# Interface changes in an antibody designed against ArsR2

The target was ArsR2, a putative arsenical resistance operon repressor from Halobacterium salinarum. The site spanned helices bearing both acidic and hydrophobic side chains, neighbouring strands and an acidic loop.

Target sequence: MVQDATADGVMDASDACCAPPGNVDSDAMATDLQVLSAMGNDTRYELLRRIANADDGVCVCDLEATVGVSQSAVSQALSRLYTAGLVTRRKEGSWRYYEPTETTEVLLETLDDLRGNHE

Starting antibody Fv: VH: QVQLVQSGAEVKKPGASVKVSCKASGYTFTSYAINWVRQAPRQGLEWMGMIFTFYGVTRYAQKFKDRVTMTRDTSTSTVYMELSSLRSEDTAVYYCARRSGSSSLTPFEYWGQGTLVTVSS VL: DIVMTQTPLSLSVTPGQPASISCRSSESLQGRGRRRRRYWYLHKPGQPPQLLIYLVSNRASGVPDRFSGSGSGTDFTLKISRVEAEDVGVYYCMQIRLGLATFGGGTKVEIK

Backbone model:
């Protein structure tokens, strides 16, 4: 059955199909799509999980050693995650470290909850 | 320079409500959550909850979840914490706090000056 | 859900002597890396809490090297190698998981 409300203005149960489509906040939509599209890639998602699961910040060199793609692909993936607000980075001496944001922690926990248990 | 400035002290009777404000400045307000922590004389520091300022989503400590409401106004960069059904044990100094960065590994670093709420008959 | 238990509840220390404060979490198996998100704060009346140690063992900026943190698993410790008068106050361990924070019950440190 169609879920839109009729445009005729009279809303009784027998004639109403559904409510009109809700409005979209275009700024919120753009932010959400930036986050979701950043996560929606094999390399970026693996990097994100490894960063989120670490006890401390993760050195970029350790990340490069663990994934099977080029250094430039890792750099581009990390930059995309950073721009989406999913990771932060800091410099300590000559090394760059990546750390998760609260957004990442909540999203990954939500995915874990939806799957039930992924052990 | 990050600053959190809170509203002034309040005296309330049992059963009333209190609403404390925390005005933020010196950073992008919507990029950081604001947390509320109170210090009660007998109970020490207690985390009450937090609000993600961009979306307005809240998370509350189980102890307070039925009595606390946190809201924000992005146009004034202000967060509000309202605690209802006040009891004498709610007498405390209430602090707003922000983490030192957007990383989930960062501690609370920036604190408001504190707001004393006294609940007495 | 997580409980943070501090011992002792109070310490009375002769100036210049060491102090040790323990914190034990009820620990969750959730998020293996999150076990290291342990912090220590000092709270003095009339002031906001002051960060001393972050991520188990790192001293915050401006904190003297007589303060050190250690621990693993569910058990964490703050040590003060030589207690000084300005160290008086209530010490709290704290953890954060998924934006949810928990403080320990506090340990009051006084000078004898």
């Amino acid at each position: 059955m169609v879920q839109d409300a009729t445009a005729d203005g009279v809303m009784d149960a027998s004639d109403a199909c559904c409510a009109p489509p809700g409005n979209v906040d275009s700024d919120a939509m753009a932010t959400d799509l930036q986050v979701l599209s950043a996560m929606g890639n094999d390399t970026r998602y693996e990097l994100l999980r490894r960063i989120a699961n670490a006890d401390d910040g993760v050195c970029v060199c350790d990340l490069e050693a663990t994934v099977g793609v080029s250094q430039s692909a890792v750099s581009q993936a990390l930059s995309r995650l950073y721009t989406a607000g999913l990771v932060t980075r800091r410099k300590e001496g000559s090394w760059r470290y990546y750390e998760p944001t609260e957004t990442t922690e909540v999203l990954l926990e939500t995915l874990d909850d939806l799957r039930g248990n992924h052990e | 320079q990050v600053q959190l400035v809170q509203s002034g002290a309040e005296v309330k009777k049992p059963g009333a409500s209190v609403k404390v404000s925390c005005k933020a400045s010196g950073y992008t307000f919507t990029s950081y959550a604001i947390n509320w922590v109170r210090q009660a004389p007998r109970q020490g520091l207690e985390w009450m909850g937090m609000i993600f300022t961009f979306y307005g989503v809240t998370r509350y400590a189980q102890k307070f979840k039925d009595r606390v409401t946190m809201t924000r106004d992005t146009s004034t960069s202000t967060v509000y914490m309202e605690l209802s059904s006040l009891r004498s044990e709610d007498t405390a100094v209430y602090y707003c706090a922000r983490r030192s960065g957007s990383s989930s590994l960062t501690p609370f670093e920036y604190w408001g000056q504190g707001t004393l709420v006294t609940v007495s008959s | 859900d997580i409980v943070m238990t501090q011992t002792p509840l109070s310490l009375s220390v002769t100036p210049g002597q060491p102090a040790s404060i323990s914190c034990r979490s009820s620990e969750s198996l959730q998020g293996r890396g999150r076990r290291r998100r342990r912090y220590w704060y000092l709270h003095k009346p009339g002031q906001p809490p002051q960060l001393l140690i972050y991520l188990v063992s790192n001293r915050a900026s401006g904190v003297p090297d007589r303060f050190s943190g250690s621990g693993s698993g569910t058990d964490f410790t703050l040590k003060i190698s030589r207690v000084e008068a300005e160290d008086v106050g209530v010490y709290y361990c704290m953890q954060i998981r998924l934006g949810l924070a928990t403080f320990g019950g506090g340990t009051k440190v006084e000078i004898k």

All structures and binding outcomes here were computed, not measured. Numbering is sequential along each chain, and headings name the complementarity-determining regions (CDRs) changed. Each variant was built on the best design so far, and its changes were carried forward only where stated.

## 1. CDR-H3

The first variant combined heavy-chain Ser104Ala, Leu105Tyr and Thr106Ser. Ser104 had hydrogen-bonded to target Pro100 and Glu105, Leu105 had rested against target Asp56 and Glu99, and Thr106 had lacked steady contact. Predicted binding rose over the starting design, and the changes were kept.

The alanine preserved a backbone hydrogen bond with target Pro100, while the tyrosine reached the backbone of target Ala54. That added reach may have outweighed the loss of the serine hydroxyl's bonds.

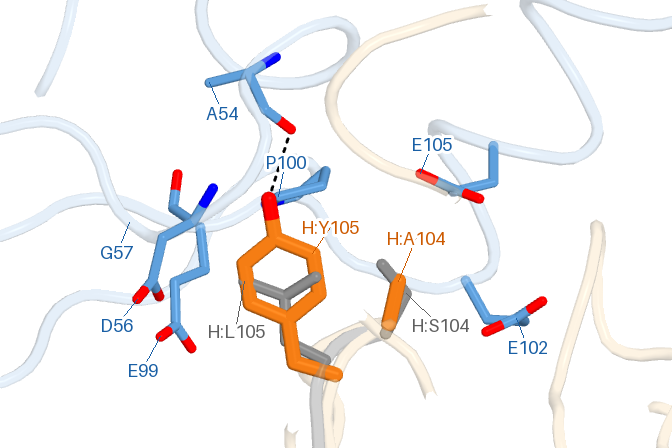
Heavy-chain Ser104Ala and Leu105Tyr (old side chains gray, new orange) with target Ala54, Pro100 and Glu105 (blue). Dashes in these pictures mark polar contacts in a single prediction; a bond that most other predictions lack is treated as absent in the text.

## 2. CDR-H3 and CDR-L3

Heavy-chain Tyr105Leu removed the tyrosine bonded to target Ala54, and light-chain Leu98Arg replaced a leucine lying against target Glu105 and Glu109. Modelled affinity roughly matched the best design so far.

In a shifted pose, the arginine paired with target Asp112 but approached target Arg49, so attraction and repulsion may have cancelled.

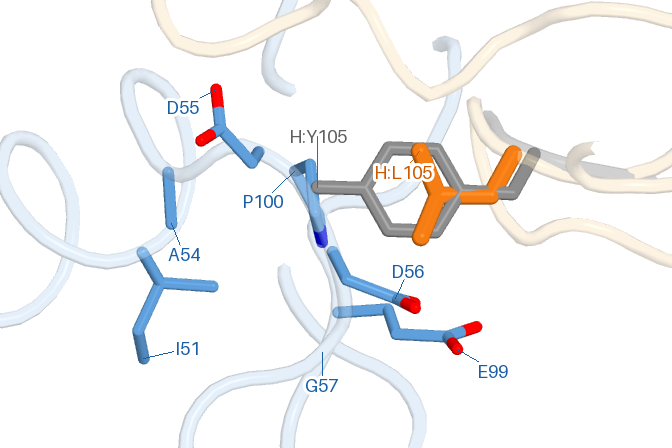
Heavy-chain Tyr105Leu with target Ala54, Asp56 and Glu99.

## 3. CDR-H3, CDR-L1 and CDR-L3

Heavy-chain Arg99Tyr came with light-chain Gly33Lys and Arg97Asn. On the target, the old residues had respectively formed a salt bridge with Glu102, bonded to the Ala54 backbone and grazed Glu109. The result was far poorer predicted binding.

The antibody could not be placed reliably. Losing two arginines facing acidic residues was a plausible cause, as was losing glycine's flexibility.

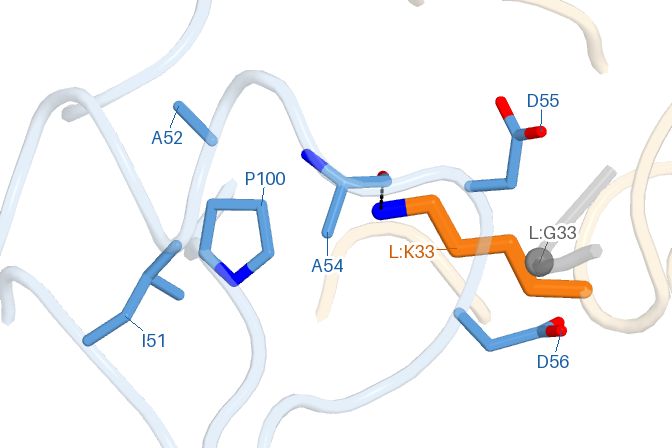
Light-chain Gly33Lys with target Ala54 and Asp55, the old binder overlaid on the new pose.

## 4. CDR-H2 and CDR-L1

Heavy-chain Phe52Leu and Tyr55Phe replaced a ring touching target Glu102 and another hydrogen-bonded to target Asp32; light-chain Arg38Leu altered a position without steady contact. The changes seemed to help predicted binding slightly and were kept.

The pose moved, setting heavy-chain Leu52 against target Thr103, Val106 and Leu107, and heavy-chain Phe55 against target Asp32, Val35, Leu36 and Leu107. Nonpolar side chains probably suited this largely hydrophobic helical patch.

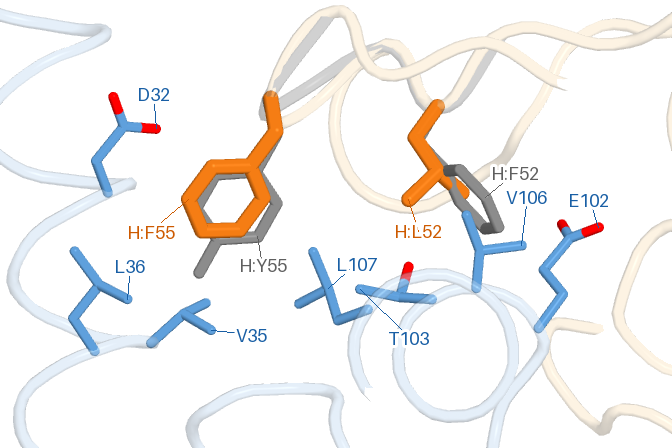
Heavy-chain Tyr55Phe and Phe52Leu with target Leu36, Val106 and Leu107, the old binder overlaid on the new pose.

## 5. CDR-H2, CDR-H3 and CDR-L1

Heavy-chain Phe54Asn and Arg99His accompanied light-chain Gln30Arg. On the target, the phenylalanine had covered Thr31, Asp32 and Val35, the arginine had paired with Glu102, and the glutamine had brushed the acidic loop. Binding was expected to diminish.

The pose shifted, and the asparagine bonded to target Thr103. Histidine, shorter and mostly neutral, made no lasting contact, suggesting that the lost salt bridge mattered.

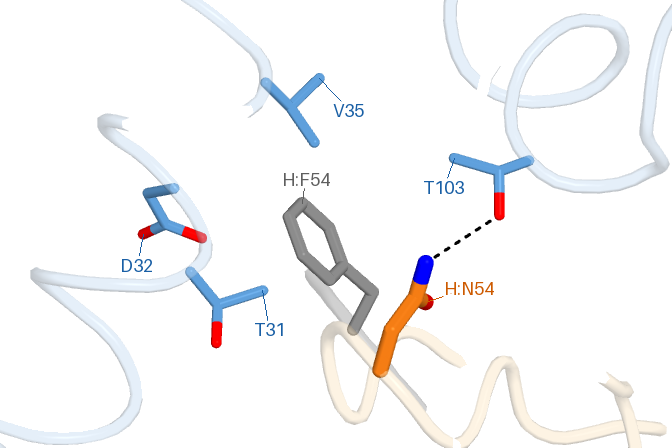
Heavy-chain Phe54Asn with target Thr31, Val35 and Thr103.

## 6. CDR-H3

Heavy-chain Ser103Thr, Ala104Ser and Tyr105Leu altered consecutive residues. The outer two had contacted target Glu99, while the alanine had paired with the backbone of target Pro100. Predicted binding fell sharply.

No dependable pose emerged to explain this. A branched threonine and an extra hydroxyl may have crowded a segment running close to the target strand.

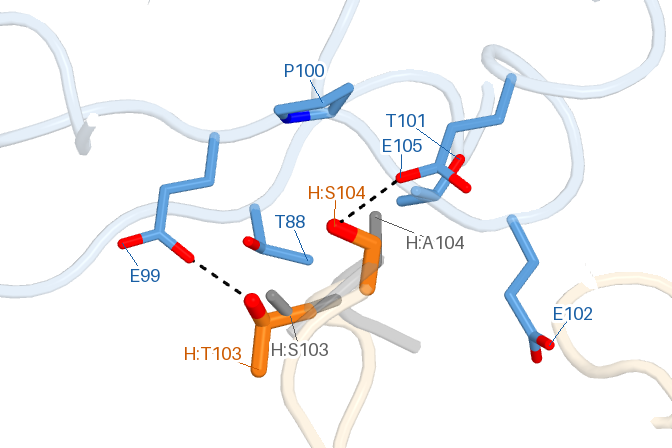
Heavy-chain Ala104Ser and Ser103Thr with target Glu99, Pro100 and Glu105.

## 7. CDR-H2 and CDR-H3

Heavy-chain Phe54Ser removed the ring over target Thr31, Asp32 and Val35, and heavy-chain Tyr105Leu removed the one against target Glu99. Computed affinity was about level with the best design so far.

The serine only skimmed the helix, while the leucine still met target Glu99. Neither ring appeared essential, although new hydrogen bonds elsewhere may have compensated.

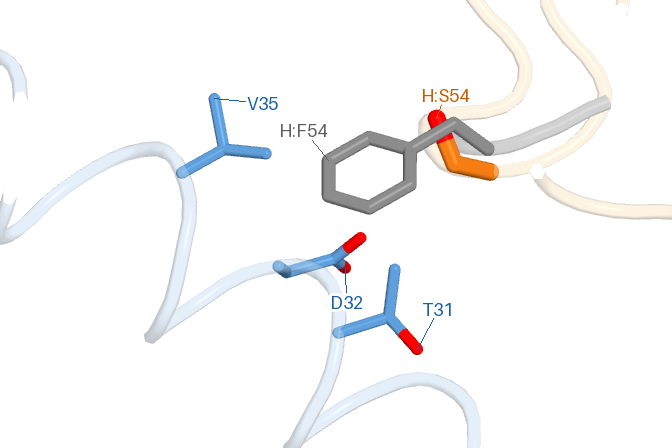
Heavy-chain Phe54Ser with target Thr31, Asp32 and Val35.

## 8. CDR-L1 and CDR-L3

Light-chain Gln30Arg and Leu100Arg replaced a glutamine grazing target Ala52, Ala54 and Asp55, and a leucine without steady contact. The outcome was improved predicted binding, and both changes were kept.

Light-chain Arg100 formed a salt bridge with target Glu109, whereas light-chain Arg30 stayed peripheral. Both the bridge and broader attraction to the acidic surface could have contributed.

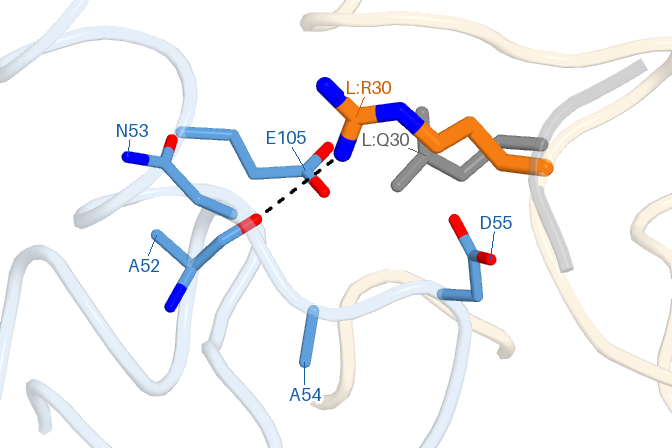
Light-chain Gln30Arg with target Ala52, Asp55 and Glu105.

## 9. CDR-H3, CDR-L1 and CDR-L3

Heavy-chain Ser102Lys joined light-chain Gly31Arg and Leu98His. On the target, the serine had touched Thr101 and bonded to the Glu102 backbone, the glycine had bonded to Asp55, and the leucine had met Glu105 and Glu109. The combination seemed to hurt modelled binding.

The arginine paired with target Asp55, but the lysine lost the backbone bond and the histidine retained only target Glu109. Added charge apparently could not offset a poorer fit.

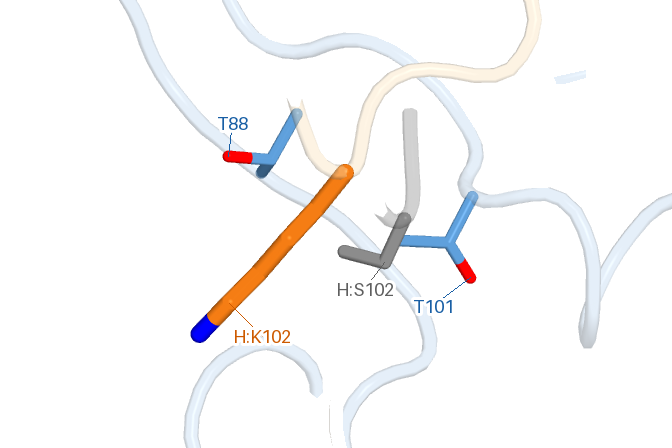
Heavy-chain Ser102Lys with target Thr88 and Thr101.

## 10. CDR-H2 and CDR-H3

Heavy-chain Phe54Ser, Phe55Asp and Arg99Asn replaced two rings on the helical patch and the arginine paired with target Glu102. Binding was expected to be greatly diminished.

The antibody's placement was uncertain. The variant probably suffered from losing hydrophobic cover and a salt bridge while bringing negative charge toward an acidic site.

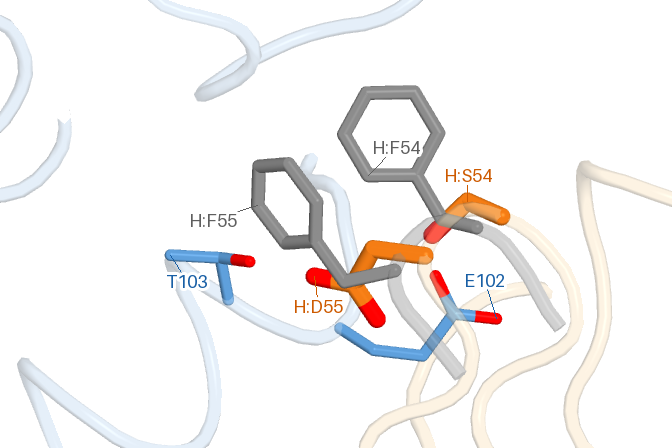
Heavy-chain Phe55Asp and Phe54Ser with target Glu102 and Thr103, the old binder overlaid on the new pose.

## 11. CDR-H2 and CDR-H3

Heavy-chain Phe55Tyr and Ala104Ser each added a hydroxyl. The phenylalanine had lain against target Asp32, Leu36 and Leu107, and the alanine against target Pro100 and Glu105. Predicted binding went down.

The serine gained hydrogen bonds, but the tyrosine made only glancing contacts. The new bonds may not have repaid the looser packing and the cost of stripping water from hydroxyls.

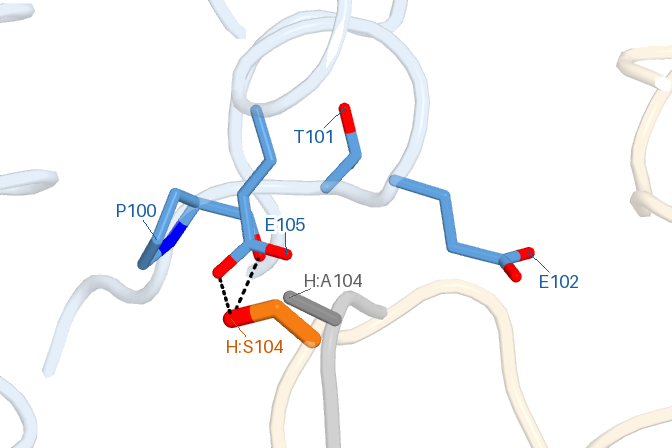
Heavy-chain Ala104Ser with target Pro100 and Glu105.

## 12. CDR-H2 and CDR-H3

This variant carried heavy-chain Phe54Leu, Val57Ile and Ser102Pro. On the target, the phenylalanine had contacted Thr31, Asp32 and Val35, the valine Val106, and the serine Thr101 and Glu102. Modelled affinity increased, and the changes were kept.

The leucine and isoleucine stayed on the helical patch, while the proline met target Thr88 and preserved the backbone bond with target Glu102. Proline may have stiffened the loop favorably, though its effect was not isolated. Light-chain Arg100 lost its salt bridge.

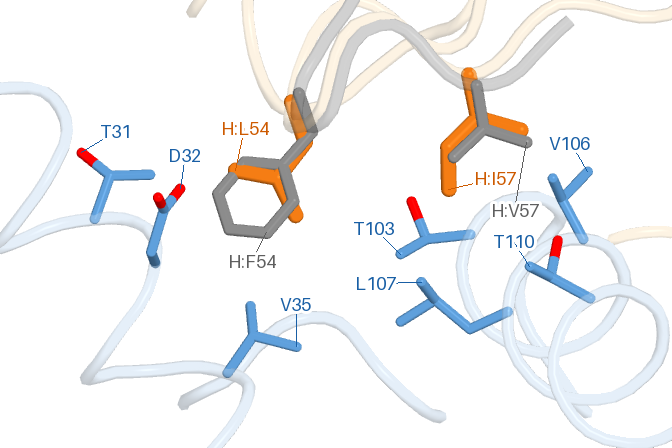
Heavy-chain Phe54Leu and Val57Ile with target Thr31, Val35 and Val106.

## 13. CDR-L1 and CDR-L3

Light-chain Arg32Leu, Arg35Glu and Arg100Ile replaced three arginines. Arg35 had formed salt bridges with target Asp56 and Glu99, despite nearby target Arg90; the others had only brushed acidic residues. The net effect was much poorer predicted binding.

The glutamate sat near target Asp55, and neither new hydrophobic residue found a firm contact. Lost attraction and new repulsion were the likely causes.

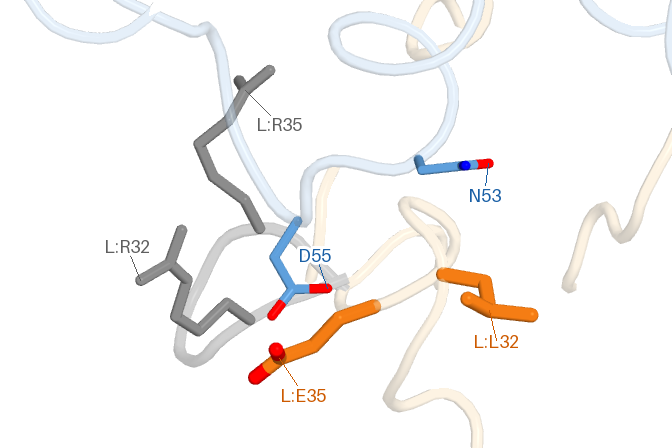
Light-chain Arg35Glu and Arg32Leu with target Asn53 and Asp55, the old binder overlaid on the new pose.

## 14. CDR-H3 and CDR-L3

Heavy-chain Pro102Phe and Ala104Ser came with light-chain Arg100Leu. On the target, the proline had rested on Thr88, the alanine on Pro100 and Glu105, and the arginine had grazed Glu109. These changes seemed to hurt computed binding severely.

Both heavy-chain positions kept their backbone bonds, but the phenylalanine missed target Thr88 and the leucine had no steady partner. Reduced rigidity and charge may have contributed; the contacts did not explain so large a drop.

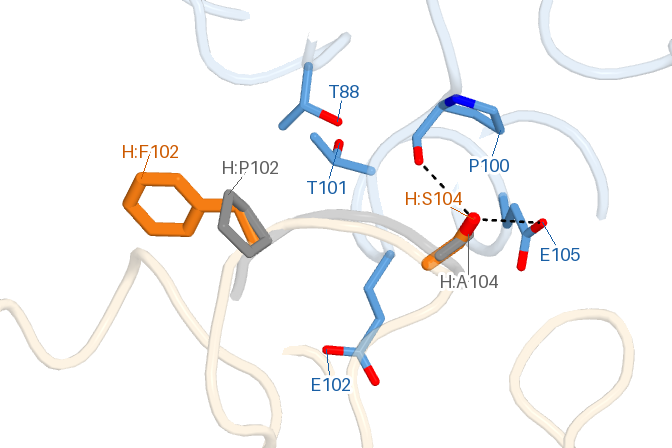
Heavy-chain Ala104Ser and Pro102Phe with target Thr88, Pro100 and Glu102.

## 15. CDR-H2 and CDR-H3

Heavy-chain Leu52Tyr, Leu54Ser and Pro102Arg replaced residues touching, respectively, target Thr103 and Val106, Thr31 and Val35, and Thr88 and Glu102. Weaker binding was expected.

The tyrosine and arginine hydrogen-bonded to target Thr103, and the serine to target Asp32. These polar contacts seemed a poor exchange for packing against the valines and Thr88.

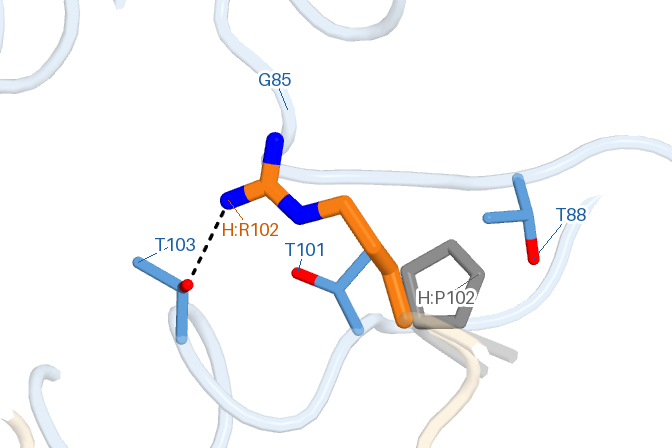
Heavy-chain Pro102Arg with target Gly85, Thr88 and Thr103.

## 16. CDR-H1, CDR-H2 and CDR-H3

The changes were heavy-chain Thr30Ser, Leu52His and Pro102Asn. On the target, the threonine had skimmed Thr31, the leucine had met Thr103 and Val106, and the proline Thr88 and Glu102. Predicted binding stayed about flat.

The histidine preserved the leucine's packing and bonded to target Thr103, while the asparagine kept the backbone bond. Polar residues appeared tolerable when those interactions survived.

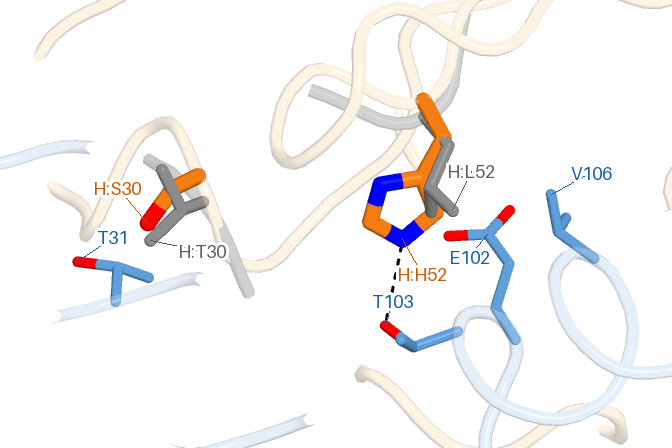
Heavy-chain Leu52His and Thr30Ser with target Thr31, Thr103 and Val106.

## 17. CDR-H2 and CDR-L1

Heavy-chain Phe55Asp and Ile57Ser accompanied light-chain Gly31Arg. On the target, the phenylalanine had covered Asp32, Leu36 and Leu107, the isoleucine Val106, and the glycine had brushed Asp55. Computed affinity decreased greatly.

The aspartate lay near target Asp32, and the other new residues made no lasting contact. Repulsion probably compounded the loss of hydrophobic packing.

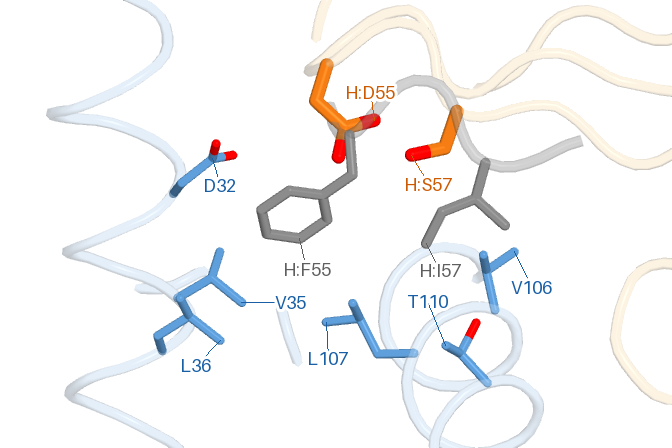
Heavy-chain Phe55Asp and Ile57Ser with target Asp32, Leu36 and Val106.

## 18. CDR-H3, CDR-L2 and CDR-L3

Heavy-chain Ala104Ser joined light-chain Asn58Asp and Arg100Ile. The alanine had met target Pro100 and Glu105, the asparagine had no steady partner, and the arginine had grazed target Glu109. The result was poorer predicted binding.

The serine again added hydrogen bonds, while neither light-chain residue engaged the target. Heavy-chain Arg59 lost its salt bridge with target Glu109, and reduced positive charge may also have weakened the modelled attraction.

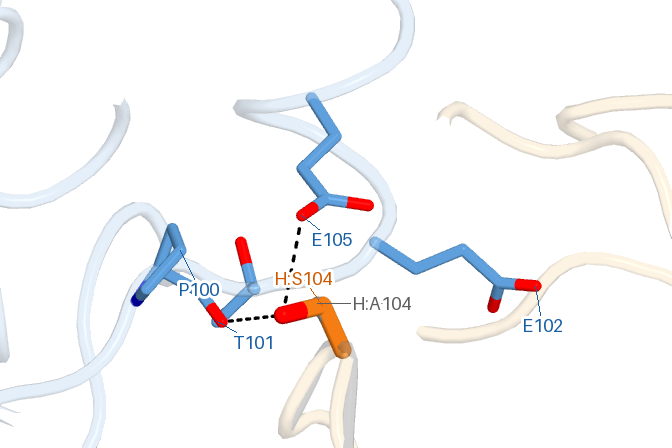
Heavy-chain Ala104Ser with target Pro100, Glu102 and Glu105.

## 19. CDR-H2 and CDR-H3

Heavy-chain Met50Ser, Ile57Ser and Arg99His shortened three side chains. The methionine and arginine had contacted target Glu102, and the isoleucine target Val106. Together, the changes seemed to hurt predicted binding greatly.

The histidine offered target Glu102 a hydrogen bond in place of the salt bridge, and the serines made little or no contact. Charge pairing and packing probably both suffered.

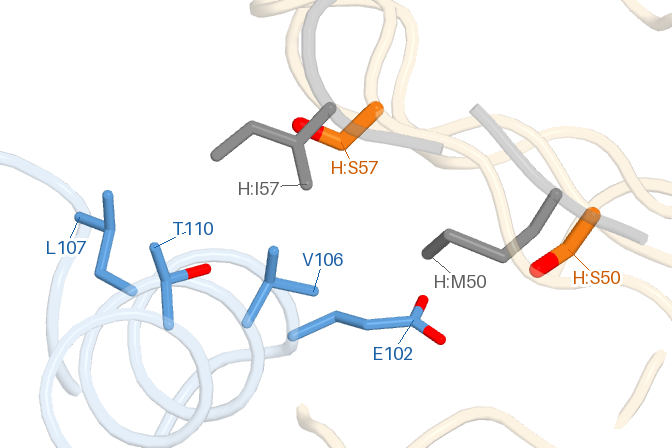
Heavy-chain Ile57Ser and Met50Ser with target Glu102 and Val106.

## The resulting design

Variant 12 was the best overall, incorporating changes from variants 1, 4 and 8. It was predicted to bind far better than the starting design, with a confidently modelled interface.

Final sequence: VH: QVQLVQSGAEVKKPGASVKVSCKASGYTFTSYAINWVRQAPRQGLEWMGMILTLFGITRYAQKFKDRVTMTRDTSTSTVYMELSSLRSEDTAVYYCARRSGPSAYSPFEYWGQGTLVTVSS VL: DIVMTQTPLSLSVTPGQPASISCRSSESLRGRGRRRRLYWYLHKPGQPPQLLIYLVSNRASGVPDRFSGSGSGTDFTLKISRVEAEDVGVYYCMQIRLGRATFGGGTKVEIK

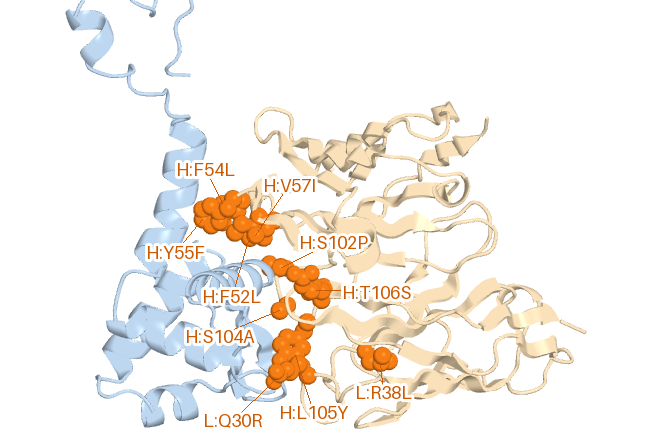
The final complex, with the target pale blue, the binder pale orange and side chains differing from the start as orange spheres.

## What the target wanted from a binder

Because changes always came in groups, preferences at single positions remained inferences.

On the helical patch around target Val35, Leu36, Val106 and Leu107, the predictions favored hydrophobic heavy-chain residues: Leu52, Leu54, Phe55 and Ile57. Histidine at 52 and serine at 54 were tolerated in some combinations.

Along target Glu99 to Glu102, they favored compact heavy-chain Pro102, Ser103 and Ala104, with backbone hydrogen bonds intact. Heavy-chain position 105 accepted tyrosine or leucine.

Opposite the acidic residues, they favored arginines: heavy-chain Arg99 for target Glu102, heavy-chain Arg59 for target Glu109, light-chain Arg35 for target Asp56 and Glu99, and light-chain Arg37 for target Glu105. Every variant replacing heavy-chain Arg99 or light-chain Arg100 was predicted to bind worse.

The predictions disfavored new acidic residues and, on the heavy chain, tyrosine at 55, serine at 57 or 104, and long or bulky side chains at 102. Extra hydrogen bonds seldom appeared to repay lost packing or charge pairing.